Biochemist: This site mixes greasy helical side chains with charged and polar groups and a stretch of loop, so a binder has to cover nonpolar surface without stranding groups that would otherwise bond to water. The target is mitochondrial Cx9C motif-containing protein 4 from leotiomyceta, and the binder is a nanobody.

The target sequence is: MVSRANTSAWNAADSPQGVKDDLKTDPPCHSRACAIQDCLQKSNYSEDKCRSQVDALYECCNEFYKQNGDSASTVSCPKVSLLRLKMKQRAQGL

The starting nanobody is: QVQLVESGGGMVQPGGSLRLSCAASGFTFSSSDMSWVRRAPGKGPEWVSTILPRSSDASYADSVKGRFTISRDNAKNTLYLQMNSLKPEDTALYYCARVLYFAGDGGYDHWGQGTQVTVSS

Computed backbone of the complex, before any changes:
Amino acid sequence: MVSRANTSAWNAADSPQGVKDDLKTDPPCHSRACAIQDCLQKSNYSEDKCRSQVDALYECCNEFYKQNGDSASTVSCPKVSLLRLKMKQRAQGL
Amino acid sequence: QVQLVESGGGMVQPGGSLRLSCAASGFTFSSSDMSWVRRAPGKGPEWVSTILPRSSDASYADSVKGRFTISRDNAKNTLYLQMNSLKPEDTALYYCARVLYFAGDGGYDHWGQGTQVTVSS
């Protein structure tokens, strides 16, 4: 007879595509970096068609730095100063 | 076809200055994010500086902040790096790179052959 252990975290099941889940990958935000590469391959490397995936990475990276501090790092994310410069540009419609 | 051609490297004493240029062709330079990346002997690539399409939107690695200035001339399709107060640690092959998106170790899709900067007494 197999032991029944129920360790499911129902909150994780209720946020299937949120930034919270993507911060917990190793490295953090890596699934969003992978999504950019997938999009670029399907669009014959047209970045314009992949802008939403790129912005999703920046959103994840911004939250990563909020939670871990500006001196933290992950290979998925640009340096915090560069991230903030780019996000400010995107917020201005540029 | 995208081309990036770096120039302006050379030998200089510590404390000296150099200005690097990167001639760009084959794409809309004025709407592209552009970076300088360097590779020191025996080391991997190190991000130096990035400039967005507007000349005032620039960011620098801590190791060069205050000494290096990135700039662009969109009418001439040219990227520049003014390097002042040079140190032996700045010795490297300097590459101009086009940024497709920003990431830790990725996001460049083209770079040139590089231009050598050597800082020694």
């Amino acid at each position: 007879m197999v032991s029944r252990a129920n360790t499911s975290a129902w909150n994780a099941a209720d946020s299937p595509q949120g930034v919270k889940d993507d911060l917990k990958t190793d490295p953090p935000c890596h699934s969003r970096a992978c999504a950019i590469q997938d999009c670029l391959q399907k669009s014959n490397y047209s970045e314009d068609k992949c802008r939403s995936q790129v912005d999703a990475l920046y959103e994840c990276c911004n939250e990563f730095y909020k939670q871990n501090g500006d001196s933290a790092s992950t290979v998925s994310c640009p340096k915090v100063s560069l991230l903030r410069l780019k996000m400010k540009q995107r917020a201005q419609g540029l | 076809q995208v081309q990036l051609v770096e120039s302006g490297g050379g030998m200089v004493q510590p404390g000296g200055s150099l200005r690097l240029s990167c001639a760009a062709s084959g794409f809309t330079f004025s709407s592209s994010d552009m970076s300088w990346v360097r590779r020191a002997p025996g080391k991997g690539p190190e991000w130096v500086s990035t400039i967005l399409p507007r000349s005032s939107d620039a960011s620098y690695a801590d190791s060069v902040k205050g000494r290096f200035t990135i700039s662009r001339d969109n009418a001439k399709n040219t990227l520049y790096l003014q390097m002042n107060s040079l140190k032996p640690e700045d010795t490297a092959l300097y590459y101009c790179a086009r940024v497709l998106y920003f990431a830790g170790d990725g996001g460049y899709d083209h770079w040139g052959q590089g231009t050598q900067v050597t800082v020694s007494s």

Structural biologist: All structures and outcomes here are computed predictions, with no measurements behind them. Numbering is sequential along each chain, not an antibody scheme. Initially, the binder's CDR3 reaches the target helices around L40 and Y58 and the loop around V75. CDR2 and the framework lie along the target from K79 to L94, and CDR1 meets target K86. Each trial modifies the parent, meaning the best design so far.

Biochemist: What does G104→E do in CDR3?

Structural biologist: The glycine hydrogen-bonds, backbone to backbone, with target V75 and C77. The substitution scores below the parent. Glutamate rests against V75 and keeps the C77 bond, but the V75 bond disappears, which may cost more than the added packing returns.

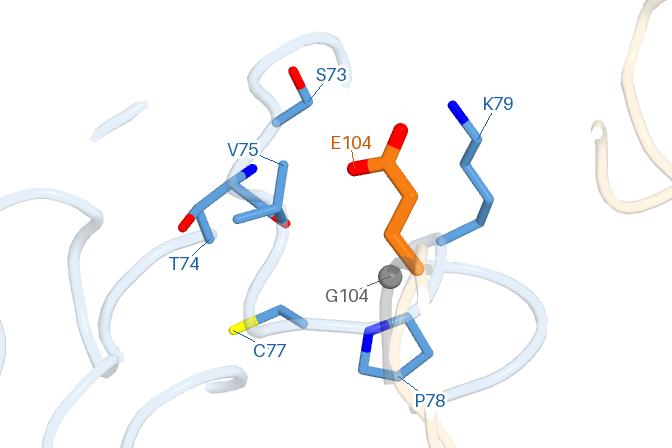
G104→E near target V75 and C77, with the old side chain gray, the new one orange and target residues blue. Each close-up shows one of several predicted models, with close polar atoms joined by dashes; the description keeps to bonds found in a majority of the models.

Biochemist: And R54→A in CDR2?

Structural biologist: The arginine leans on target L94. The predicted effect is neutral, and the parent stays. Alanine makes no lasting contact, suggesting that the L94 contact contributes little.

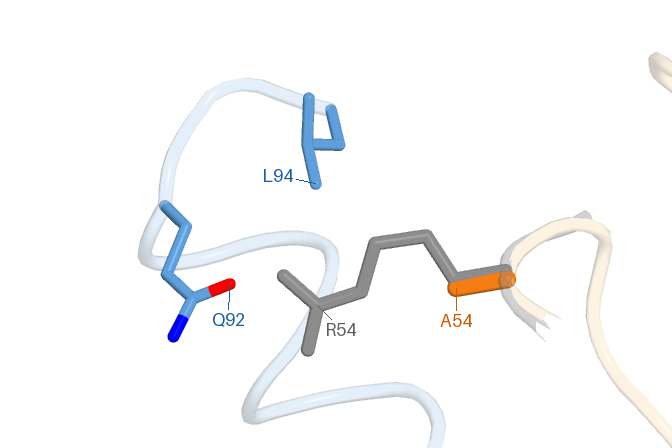
R54→A with target Q92 and L94.

Biochemist: What about its neighbor, P53→R?

Structural biologist: Proline only grazes target Q89. This substitution is predicted to strengthen binding and is carried forward. R53 makes a backbone hydrogen bond to Q89, although it sits near the like charge of target K86, and binder L100 loses contact with target E47. The new bond, perhaps helped by removing proline's backbone constraint, seems to outweigh those costs.

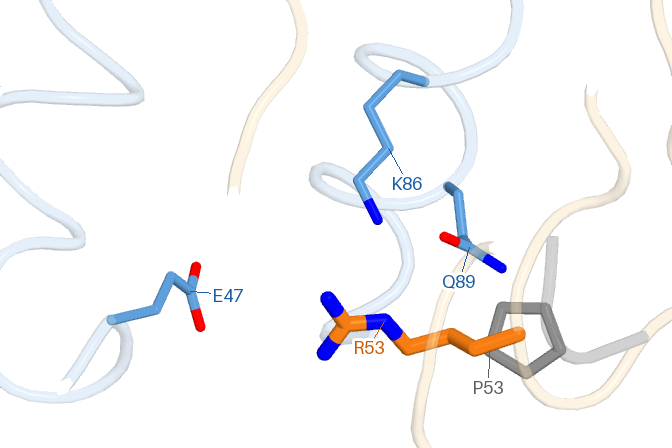
P53→R with target E47, K86 and Q89.

Biochemist: How do A103→T and D105→S fare together in CDR3?

Structural biologist: A103 brushes target S76, C77 and P78, while D105 shares a backbone hydrogen bond with target V75. The pair scores above the parent and is kept. T103 settles against S76, and S105 only skims V75. In the binder framework, Y60 gains a backbone hydrogen bond and D62 a salt bridge, both to target K79, while binder Y101 loses contact with target L57. The binder may sit more favorably along the loop, but neither substitution can be credited alone.

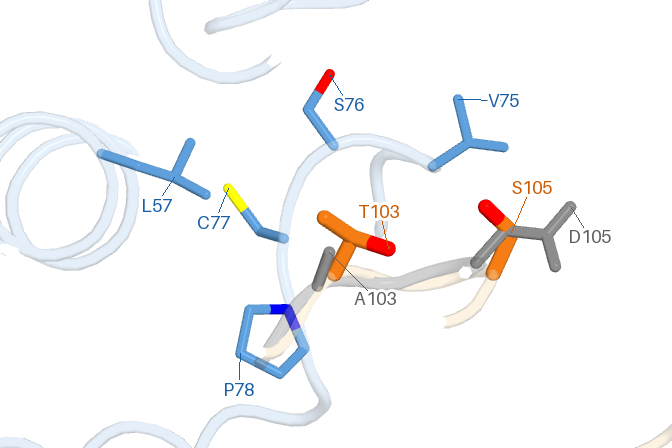
A103→T and D105→S with target V75, S76, C77 and P78.

Biochemist: What happens with S55→T in CDR2?

Structural biologist: The serine lightly touches target Q89. Threonine is inferior by the score. It hydrogen-bonds to Q89, but binder Y60 and D62 let go of target K79, T103 leaves target S76, and binder R53 approaches the like charge of target R90. The local gain probably cannot repay those changes.

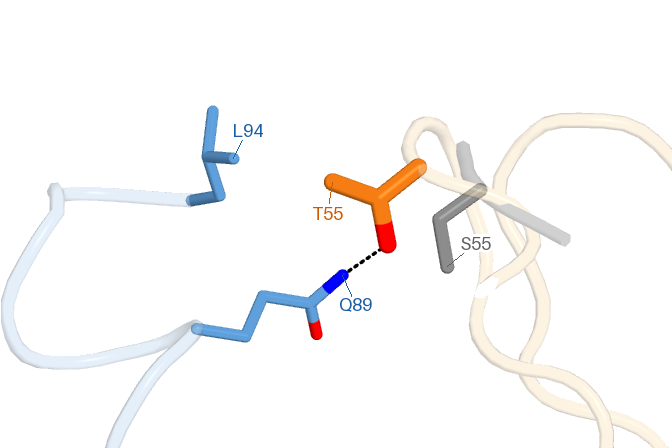
S55→T with target Q89 and L94.

Biochemist: And S59→M, also in CDR2?

Structural biologist: S59 hydrogen-bonds to target S81 and lies against L82. The predicted effect is negative. Methionine covers target S81, L82 and L85, and binder Y101 regains target L57, but the S81 bond and the Y60 and D62 links to target K79 vanish. A small hydroxyl seems to suit this spot better than extra nonpolar bulk.

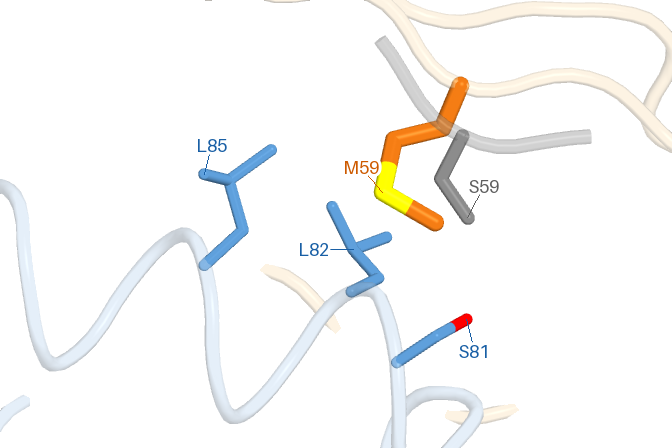
S59→M with target S81, L82 and L85.

Biochemist: What about combining D33→E in CDR1 with R53→W?

Structural biologist: D33 forms a salt bridge with target K86. In this parent, R53 bridges to target E47 and keeps its Q89 backbone bond, with the target's positive R51 and K86 nearby. The pair scores far below the parent. No reliable binding arrangement emerges, so contacts cannot apportion the blame.

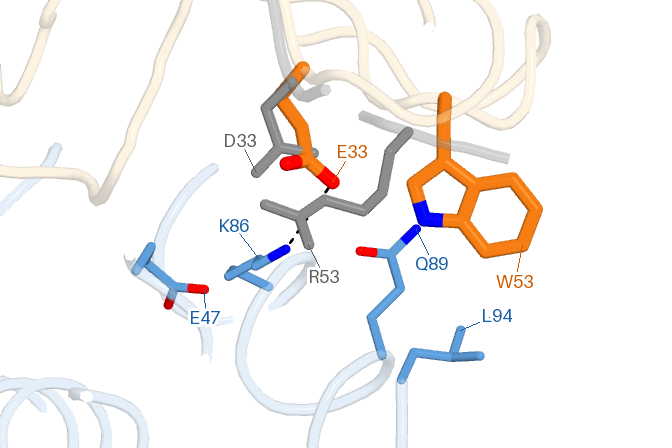
R53→W and D33→E with target E47, K86 and Q89.

Biochemist: And D33→E alone?

Structural biologist: This extends the partner of target K86 by a methylene. It is predicted to weaken binding greatly. Glutamate keeps the salt bridge and presses against K86, but binder R53 moves away from K86 and loses its bond to target Q89, and binder Y60 loses its bond to target K79. The charge is unchanged, so the extra length probably shifts the surrounding interface.

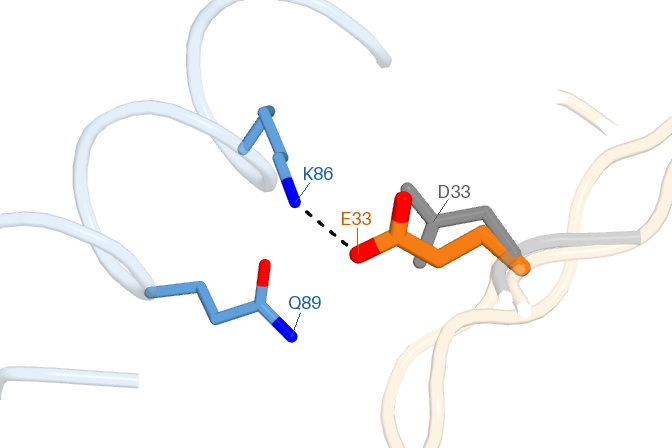
D33→E with target K86 and Q89.

Biochemist: How does the trial of S56→T with Y101→F turn out?

Structural biologist: S56 in CDR2 has no stable target contact. Y101 in CDR3 nestles against target I36, L40 and V54 and hydrogen-bonds to Q37. By the score, the pair is inferior. T56 remains unengaged, and phenylalanine keeps the nonpolar contacts without the Q37 bond. The missing hydroxyl is the likeliest cause, though the trial does not isolate it.

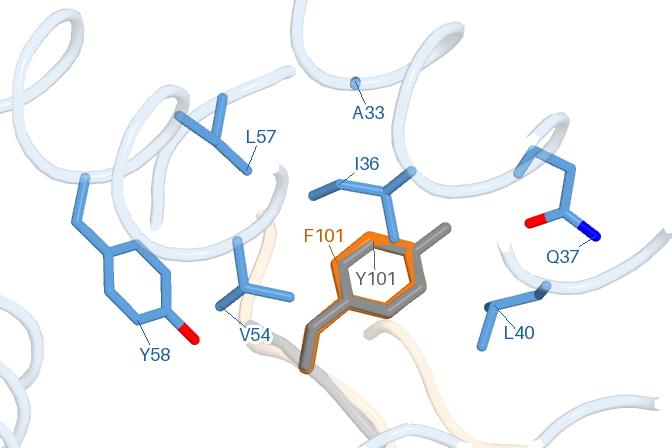
Y101→F with target I36, Q37, L40 and V54.

Biochemist: What does L100→K do in CDR3?

Structural biologist: The leucine sits against target L40. The predicted effect is strongly negative. The complex cannot be modelled with confidence, so I can only suggest that a charged side chain is a poor replacement in a leucine-to-leucine contact.

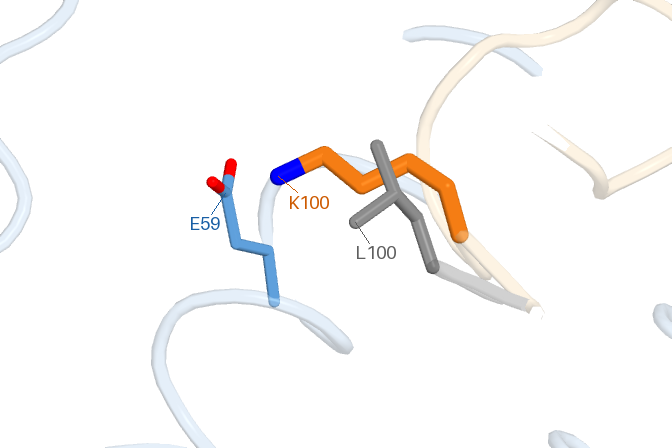
L100→K with target E59, the old binder laid onto the new pose.

Biochemist: And R53→H?

Structural biologist: Arginine supplies the salt bridge to target E47 and the backbone bond to Q89. Histidine scores far below it and only brushes Q89. Binder R54 picks up target L94, but the Y60 and D62 links to target K79 and the T103 contact with target S76 are lost. Shorter and mostly uncharged, histidine probably cannot stand in for arginine opposite E47.

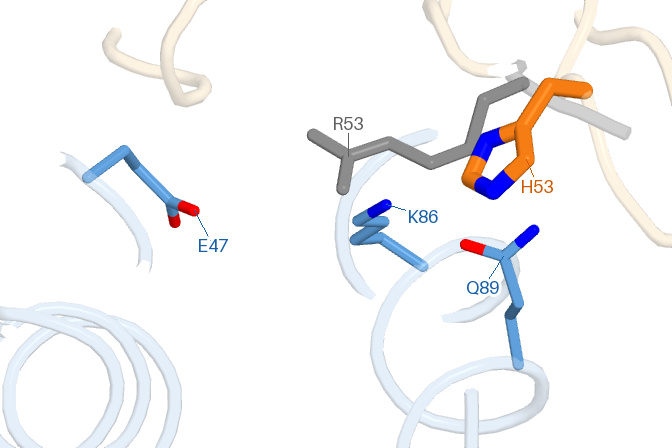
R53→H with target E47, K86 and Q89.

Biochemist: What does G104→E do on the current parent?

Structural biologist: Glycine still pairs with the backbone of target V75 and C77. Here the substitution is superior by the score and enters the parent. Glutamate keeps both backbone bonds while adding packing against V75, whereas earlier it gave up the V75 bond. The intervening substitutions at binder positions 53, 103 and 105 presumably let the loop accommodate it, so a substitution's value can depend on its surroundings.

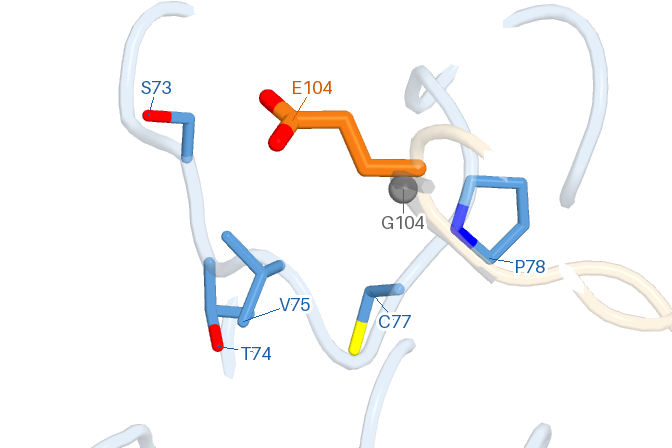
G104→E with target T74, V75 and C77.

Biochemist: What about S59→K with T103→L?

Structural biologist: S59 bonds to target S81 and touches L82, and T103 rests on target S76. Together the substitutions are predicted to weaken binding sharply, leaving no dependable model of the complex. Both replace small hydroxyl side chains with larger ones, so crowding at either position is plausible.

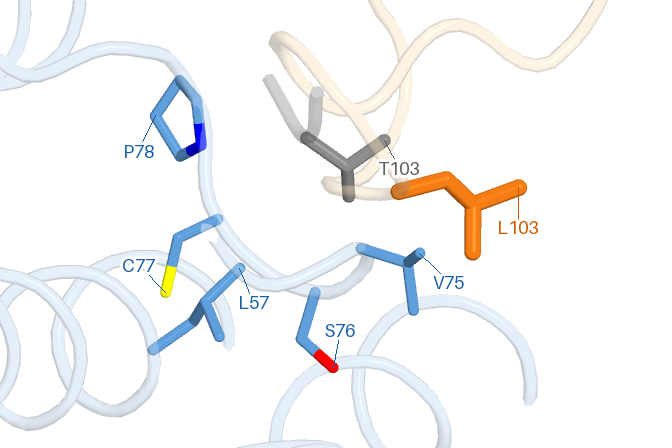
T103→L with target V75, S76, C77 and P78.

Biochemist: And R53→T?

Structural biologist: Again the arginine engages target E47 and Q89. Threonine is far inferior by the score. It hydrogen-bonds to Q89, and binder L100 regains contact with E47, but the salt bridge is gone. As with histidine, this points to arginine's reach and charge.

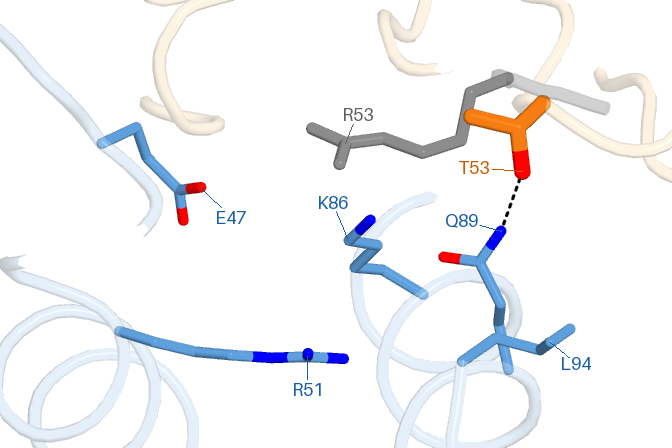
R53→T with target E47, R51, K86 and Q89.

Biochemist: How does S31→N fare in CDR1?

Structural biologist: The serine has no persistent contact with the target. The score is essentially unchanged, and the parent is retained. Asparagine finds no partner either, which probably explains the indifference.

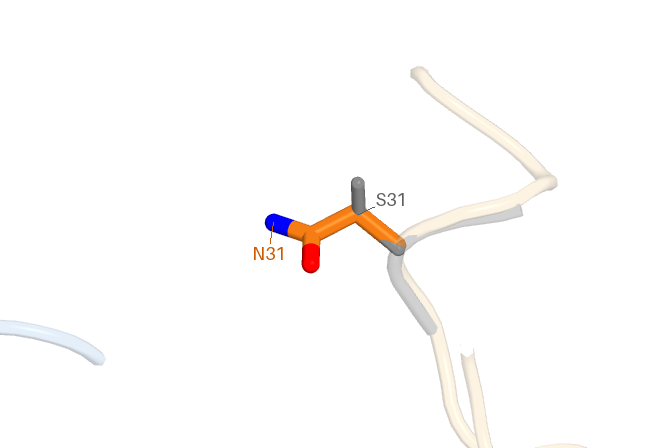
S31→N, with no target residue near enough to be drawn.

Biochemist: What happens with L100→R?

Structural biologist: Leucine's partner is still target L40. The variant scores far below the parent. Arginine lies against target E47 and forms a salt bridge with it, but abandons L40. Taken with the lysine trial, this suggests that nonpolar packing is worth more here than a charge pair.

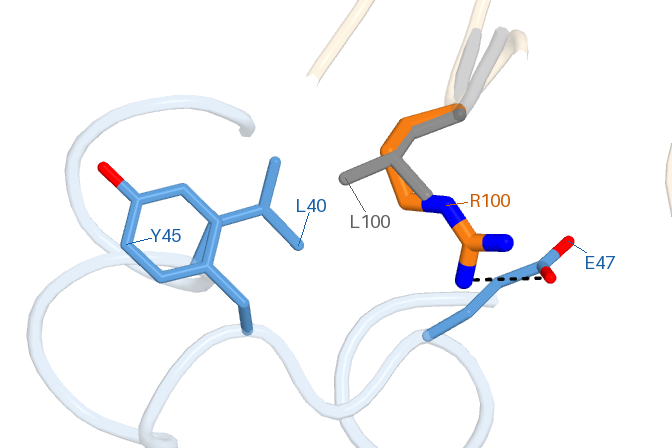
L100→R with target L40, Y45 and E47.

Biochemist: And A58→V in CDR2 with T103→L?

Structural biologist: Binder A58 just reaches target L85, and T103 contacts target S76. The predicted effect is large and negative, with no trustworthy placement of the binder. Leucine at 103 is common to this pair and the one with S59→K, which makes it suspect, but neither trial isolates it.

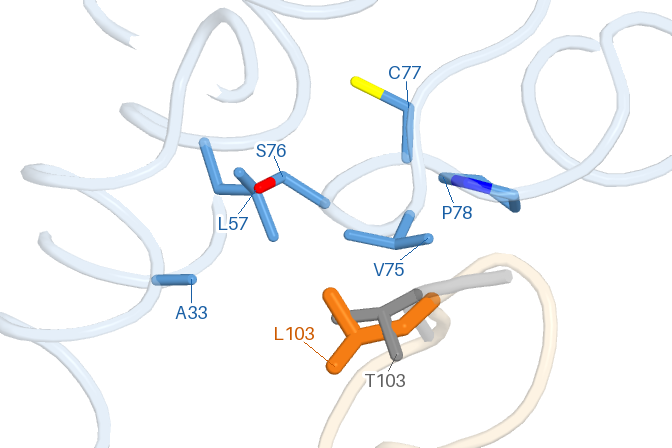
T103→L with target A33, L57, S76 and P78.

Biochemist: What about T103→S?

Structural biologist: Threonine sits against target S76, and serine is the same residue minus a methyl. The substitution is predicted to weaken binding. Serine only skims the target loop from V75 to P78, although binder Y101 regains target L57. The methyl probably helps fill the space beside S76.

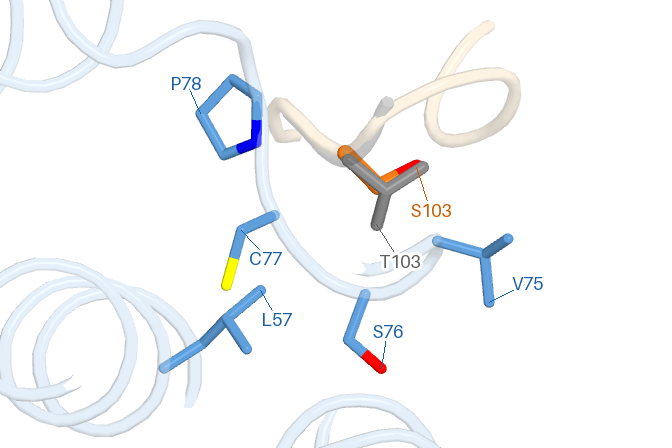
T103→S with target L57, V75, S76, C77 and P78.

Biochemist: And Y101→V?

Structural biologist: The tyrosine lies against target I36, Q37, L40 and V54 and hydrogen-bonds to Q37. Valine scores far below it, and the binding arrangement becomes uncertain. Lacking both ring and hydroxyl, valine probably can neither span the nonpolar patch nor reach Q37.

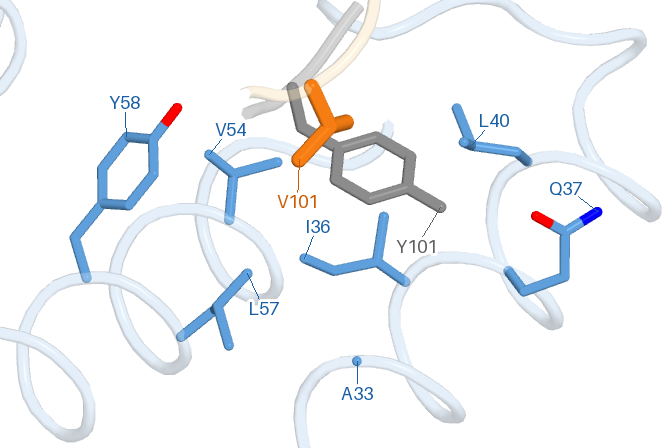
Y101→V with target I36, Q37, L40 and V54.

Biochemist: Which design is best overall?

Structural biologist: The one carrying P53→R, A103→T, G104→E and D105→S. It scores far above the start, and its interface is predicted with confidence.

Its sequence is: QVQLVESGGGMVQPGGSLRLSCAASGFTFSSSDMSWVRRAPGKGPEWVSTILRRSSDASYADSVKGRFTISRDNAKNTLYLQMNSLKPEDTALYYCARVLYFTESGGYDHWGQGTQVTVSS

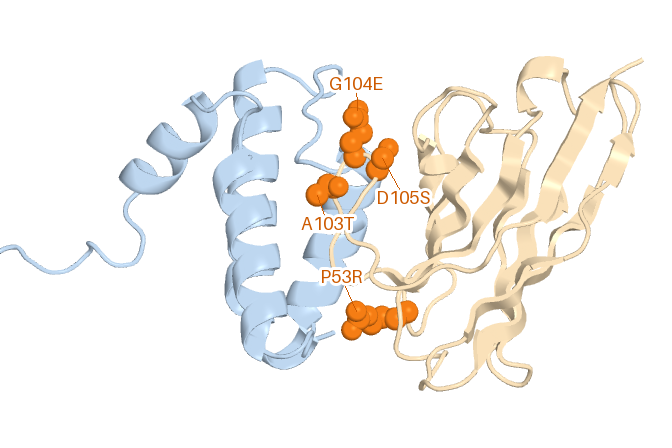
The whole final complex, with the target pale blue, the binder pale orange and side chains that differ from the start as orange spheres.

Biochemist: So what does this target want from a binder?

Structural biologist: The predictions favor a nonpolar CDR3 core, with leucine at 100 against target L40 and tyrosine at 101 covering target I36, L40 and V54 while bonding to Q37. Binder F102 contacts target Y58, P78, L82 and K86, though no trial varies it. Along the target loop, they favor threonine at 103, and glutamate at 104 provided the backbone bonds to target V75 and C77 survive.

Around that core they favor polar residues of particular lengths: aspartate at 33 for target K86, arginine at 53 for target E47 and Q89, and serine at 59 for target S81. Binder W47, T50, L52 and D57, also unvaried, cover the target helix around L82 and L85. Binder Y60 and D62 hold target K79, links that several lower-scoring variants lose. Binder positions 31 and 54 tolerate the substitutions tried.

The predictions argue against positive charge at 100, a small side chain at 101, shortening 53, lengthening 33, and adding bulk at 59 or possibly 103. A new hydrogen bond or salt bridge often fails to pay when it displaces existing contacts, so each substitution is best judged across the whole interface of the parent that receives it.